# Side-chain changes in a minibinder against a bL12 C-terminal domain-containing protein

Target sequence: MEGEYFALVCDGVPILVVLTDTGPNLLEAVKVVSRHTGLSLWHSKLLLGDLPATLLDDVTGDRAERLITDLRTVGAAAEIRYR

Starting binder sequence: EKEKKYKNWKNLDDEVWQELAEEIFAHMDVLAAFYKRGKDSPELKQLEDELEEIFAFFSRVRDDDDASDDDRKELIEKWEKFQKKLKEFVKKNQ

The target is a large ribosomal subunit protein bL12 C-terminal domain-containing protein, possibly a single domain of it. Its site comprises the helical residues L26, L27, E28, V30, K31, L41, W42, H43, K45 and L46, plus S40 in a loop. The 94-residue binder meets this mix of hydrophobic and charged side chains with its second and third helices.

All structures and binding outcomes here are computational predictions, not experimental observations. Each variant is built from, and compared with, the best design so far, called the parent sequence. Changes always refer to the binder.

## L31Y

Binder L31, in helix 2, rests against target W42. Due to L31Y, the interaction is predicted to weaken, and the change is dropped. The variant cannot be placed reliably on the target. Tyrosine may be too bulky or polar for the space beside the tryptophan.

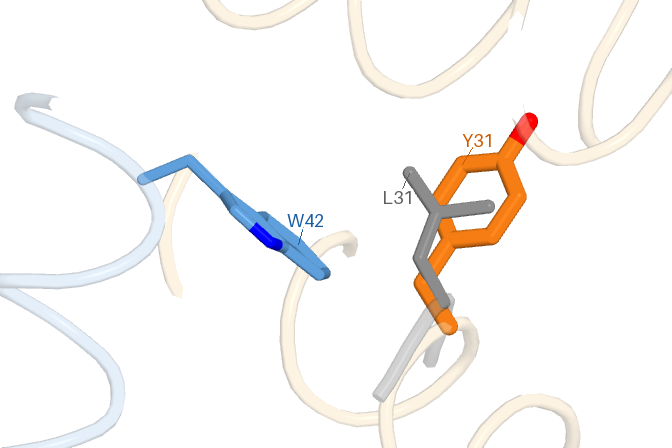
L31Y near target W42, overlaid on the parent's pose, with the old side chain gray, the new one orange and target residues blue. Dashes in these pictures mark polar contacts in a single prediction; a bond that most other predictions lack is treated as absent in the text.

## M28Q and E52Y

Binder M28, in helix 2, lies against target W42 and K45. Binder E52, in helix 3, touches target S40 and L41 and hydrogen-bonds to the backbone of L41 and W42. Relative to the parent sequence, M28Q with E52Y gives much weaker predicted binding and is discarded. No dependable pose emerges. Glutamine makes a hydrophobic contact polar, and tyrosine removes a carboxylate suited to backbone NH groups; either could be responsible.

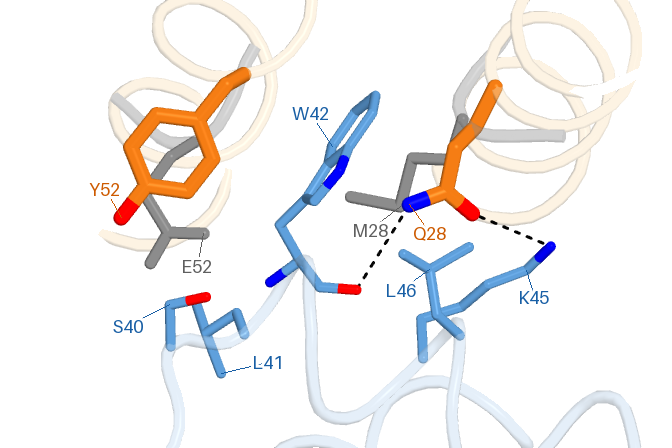
M28Q and E52Y with target S40, L41, W42, K45 and L46.

## R62L

Binder R62, in helix 3, leans on target L27. R62L has essentially no effect on predicted binding and is not kept. Leucine only grazes target L27, E28 and K31, suggesting that the arginine contributes little here.

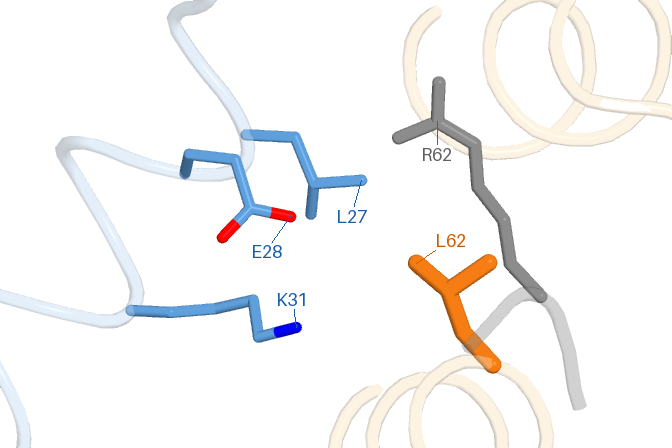
R62L with target L27, E28 and K31.

## L51H and R62H

In binder helix 3, L51 brushes target W42, while R62 contacts target L27. With L51H and R62H, the modelled interaction is undermined, so the parent sequence stays. The binding arrangement is uncertain. Since position 62 tolerates leucine, a polar ring at 51 is a plausible cause, but neither histidine is tested alone.

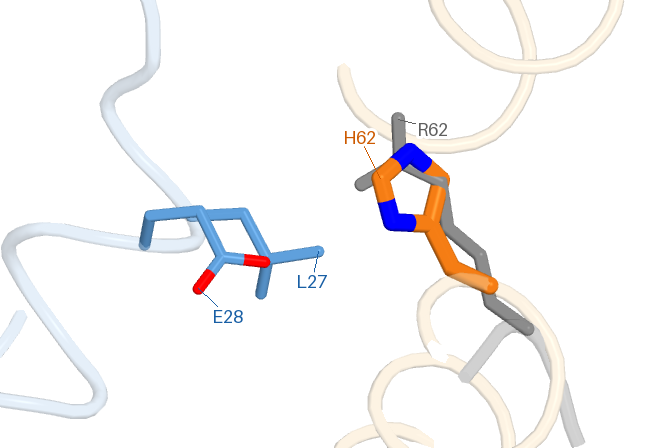
R62H with target L27 and E28.

## L51H and E52K

This variant replaces binder L51, at the edge of target W42, and E52, which hydrogen-bonds to the target backbone. Predicted binding is far weaker than the parent's, and both changes are rejected. The complex has no trustworthy pose. Lysine cannot accept hydrogen bonds from backbone NH groups, which may add to any cost of the histidine.

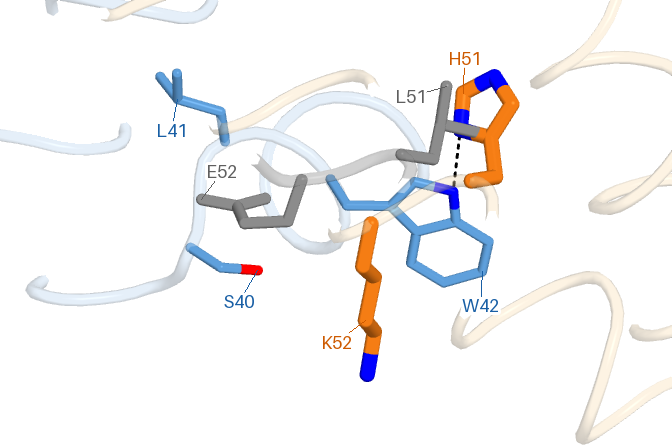
E52K and L51H with target S40, L41 and W42.

## E48D

Binder E48, in helix 3, lies against target W42. E48D is computed to be strongly unfavorable and is set aside. The variant's position on the target is unresolved. Aspartate keeps the charge but is one methylene shorter, so it probably offers the tryptophan less nonpolar surface.

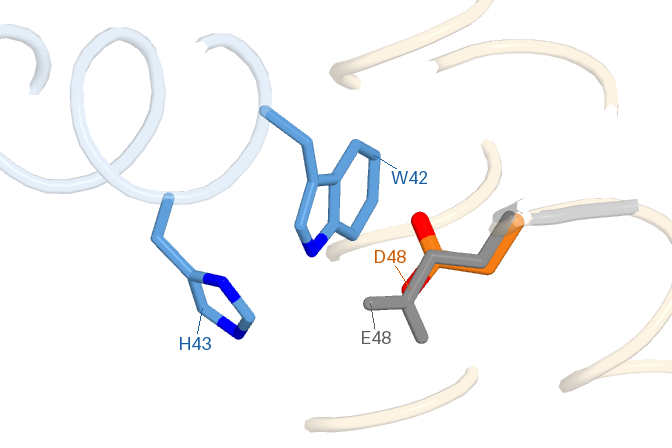
E48D near target W42 and H43, overlaid on the parent's pose.

## F55V

Binder F55, in helix 3, covers target L27, V30 and L41. Due to F55V, the predicted interaction is severely undermined, and phenylalanine stays. No reliable pose is obtained. Valine is likely too short to reach this hydrophobic patch, and its branching close to the backbone suits helices poorly.

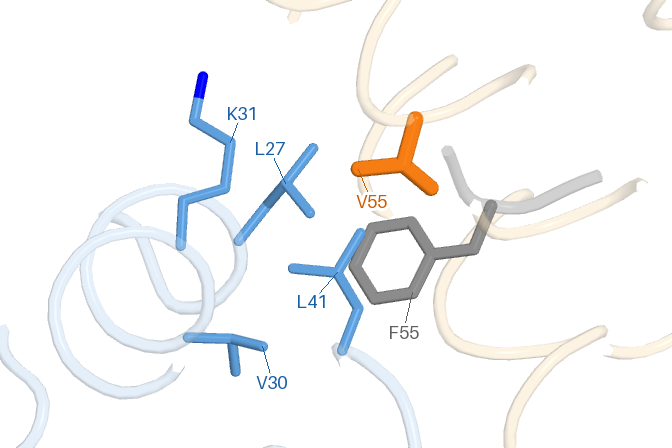
F55V with target L27, V30, K31 and L41.

## S59I

Binder S59, in helix 3, touches and hydrogen-bonds to target K31. Against the parent sequence, S59I is predicted to bind much more strongly, and it becomes the new parent. Isoleucine gives up the hydrogen bond but contacts target L27 and L41 as well as K31. Burying hydrophobic surface appears to be worth more here than an exposed polar contact.

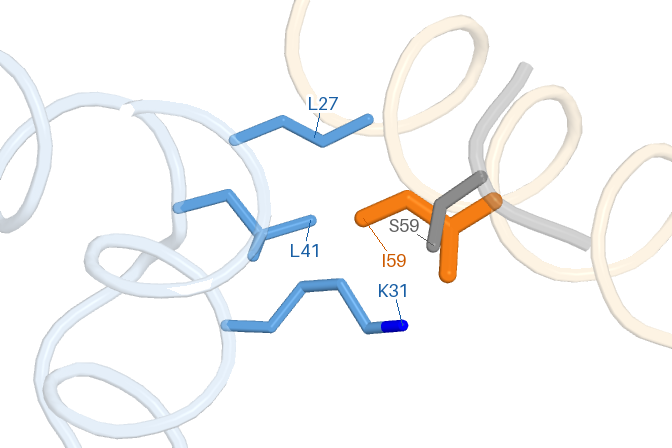
S59I with target L27, K31 and L41.

## E52D

Binder E52 touches target S40 and L41 and hydrogen-bonds to the backbone of L41 and W42. E52D is unfavorable in the prediction and is not adopted. Aspartate keeps the hydrogen bonds, but its packing shifts from S40 and L41 to W42. Contact with target L46 also passes from binder A32 to Y35. The shorter side chain may require a shift that these surroundings accommodate poorly.

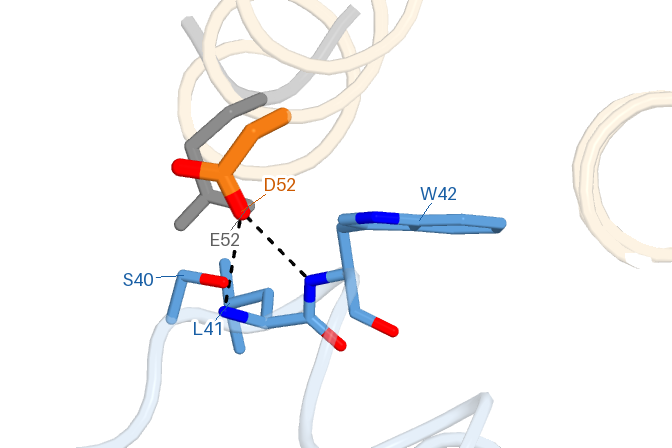
E52D with target S40, L41 and W42.

## E52L and D63Q

Alongside the backbone-binding E52, this variant alters binder D63, in helix 3, which in the starting design forms a salt bridge with target K31 and sits near the like-charged target E28. Due to E52L and D63Q, the interaction is expected to weaken sharply, and neither is retained. The pose is uncertain. Leucine cannot make the side-chain hydrogen bonds and glutamine cannot form a salt bridge, but these costs cannot be separated.

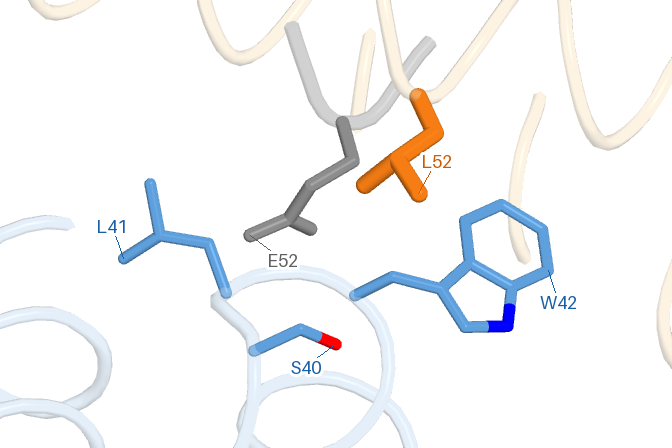
E52L with target S40, L41 and W42.

## M28F and D29E

In binder helix 2, M28 contacts target W42 and K45, and D29 forms a salt bridge with that lysine. Compared with the parent sequence, M28F with D29E has far weaker predicted binding and is dropped. Glutamate preserves the salt bridge, while phenylalanine touches W42 but loses K45. A rigid ring may fit less well than flexible methionine, though the contacts do not fully explain so large a loss.

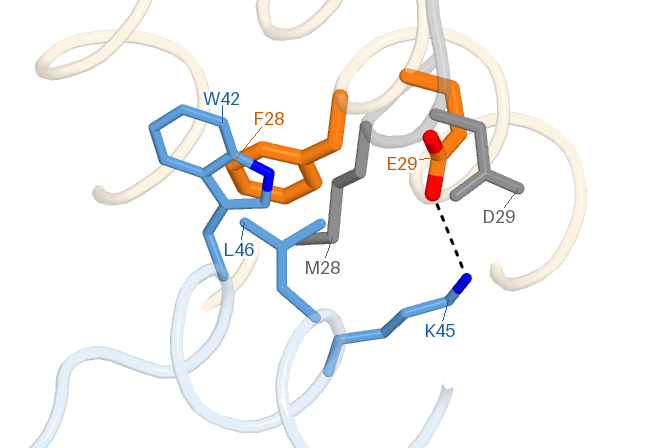
M28F and D29E with target W42, K45 and L46.

## E48I and W79F

Binder E48 rests on target W42, whereas W79, in helix 4, has no consistent target contact. Together, E48I and W79F are predicted to be favorable, and both are carried forward. Isoleucine keeps the W42 contact, F79 stays off the interface, and binder Y35 and K36 replace A32 against target L46. A nonpolar partner plausibly suits the tryptophan, consistent with the E48D result, but W79F could contribute through the binder's fold.

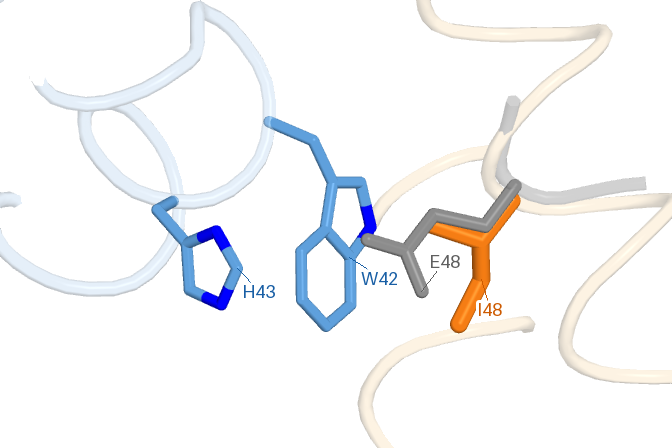
E48I with target W42 and H43.

## E52D and F55L

Binder E52 still hydrogen-bonds to the target backbone, and F55 still spans target L27, V30 and L41. With E52D and F55L, the modelled interaction is reinforced, and the pair enters the parent sequence. D52 keeps the hydrogen bonds and touches target W42, L55 contacts only target L41, and binder K36 leaves target L46.

The lost contacts do not explain the gain. E52D alone lowers predicted binding in an earlier parent, so its effect may depend on L55 or the intervening changes. Perhaps two shorter side chains let the helix settle closer, with leucine retaining reach that valine lacks.

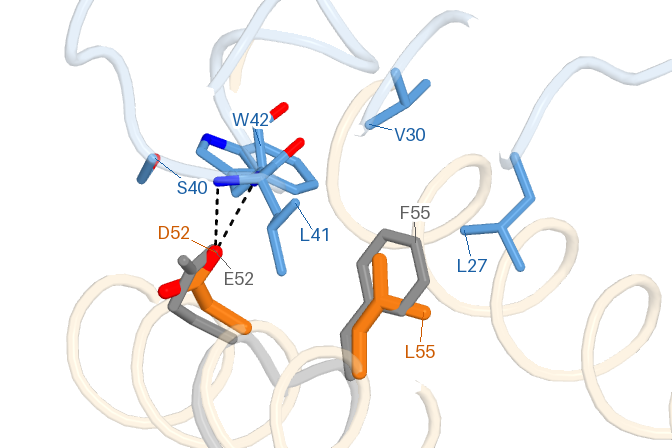
E52D and F55L with target L27, V30, S40, L41 and W42.

## R62K and E88A

In the current parent, binder R62 forms a salt bridge with target E28 and lies near the like-charged target K31. Binder E88, in helix 4, makes no lasting target contact. Predicted binding with R62K and E88A is about equivalent to the parent's, and neither is kept. Lysine trades both charge interactions for contact with target L27, while A88 remains uninvolved. Binder F25 gains target V30, and binder D63 approaches the like-charged E28. These gains and losses may cancel.

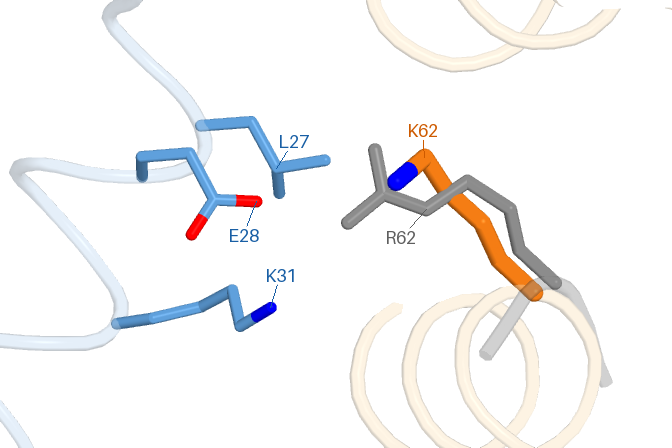
R62K with target L27, E28 and K31.

## V30I and K81S

Neither binder V30, in helix 2, nor K81, in helix 4, consistently touches the target. V30I and K81S have no appreciable predicted effect and are left out. The replacements also stay off the interface, which likely accounts for the result.

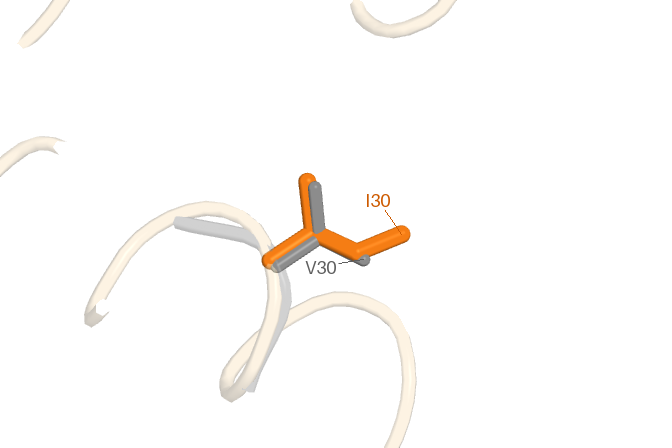
V30I, with no target residue close enough to show.

## E53A and L86M

Binder E53, in helix 3, and L86, in helix 4, both lack stable target contacts. After E53A and L86M, the computed interaction is essentially undisturbed, and the parent sequence stands. Neither new residue engages the target. Although next to D52, position 53 presumably points elsewhere because of the helical turn.

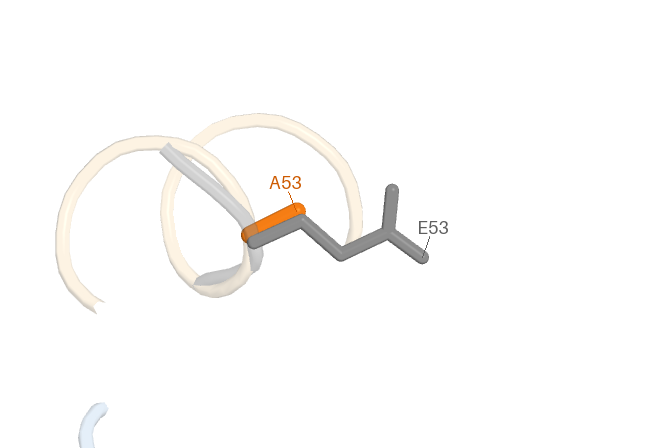
E53A, with no target residue near enough to draw.

## R62K and Q83E

Here the change to binder R62, which pairs with target E28 near K31, accompanies one at Q83, outside the interface in helix 4. The variant and the parent sequence are about equal in predicted binding, so the parent is retained. Lysine again contacts target L27, and E83 gains no partner. The salt bridge seems dispensable, perhaps because repulsion from K31 offsets it.

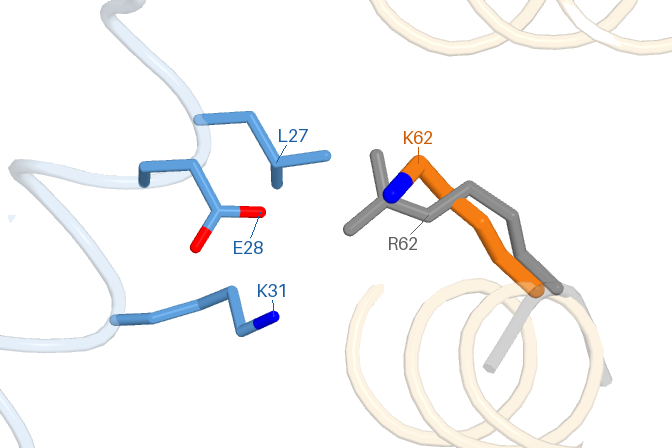
R62K beside target L27, E28 and K31.

## H27D

Binder H27, in helix 2, has no persistent contact with the target. H27D makes little predicted difference and is not adopted. Aspartate likewise finds no partner, so its charge is probably too remote to matter.

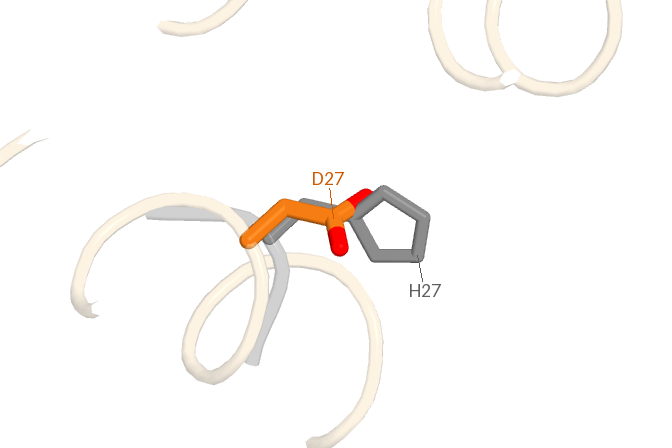
H27D, with no target residue in drawing range.

## The final design

The best design carries E48I, E52D, F55L, S59I and W79F. It has a confidently modelled interface and is predicted to bind far better than the starting binder.

Final binder sequence: EKEKKYKNWKNLDDEVWQELAEEIFAHMDVLAAFYKRGKDSPELKQLIDELDEILAFFIRVRDDDDASDDDRKELIEKFEKFQKKLKEFVKKNQ

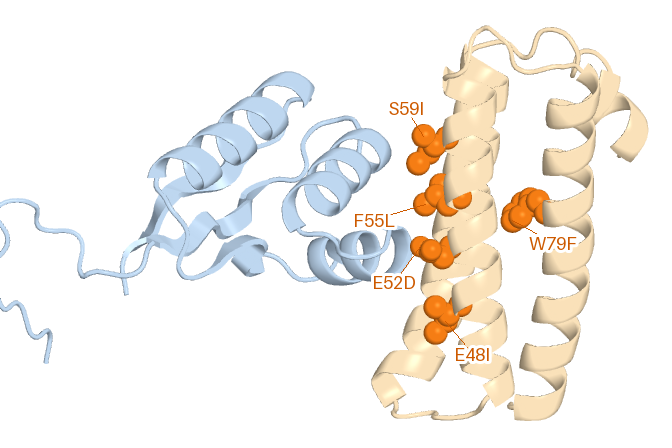
The final complex, with the target pale blue, the binder pale orange and side chains that differ from the start as orange spheres.

## What this target wants from a binder

The predictions favor hydrophobic cover for two neighboring patches. Target W42 is surrounded by binder M28, L31, Y35 and I48, with Y35 also reaching target L46. Target L27 and L41 are covered by binder F25, L55, F58 and I59. Isoleucine at 59 gives the clearest single predicted gain, while the support for I48 and L55 comes from paired changes.

The favored polar anchor is a carboxylate at binder position 52, hydrogen-bonded to the backbone of target L41 and W42. Whether glutamate or aspartate fits better appears to depend on the surrounding residues. Binder D29 and D63 form salt bridges with target K45 and K31, although their individual value is not isolated.

The predictions argue against tyrosine at binder position 31, aspartate at 48 and valine at 55. They also disfavor every variant that removes the acid at 52, replaces M28 or puts histidine at 51, though each carries a second change. Position 62 accepts arginine, lysine or leucine, and the changes tried at 27, 30, 53, 81, 83, 86 and 88 leave predicted binding about the same.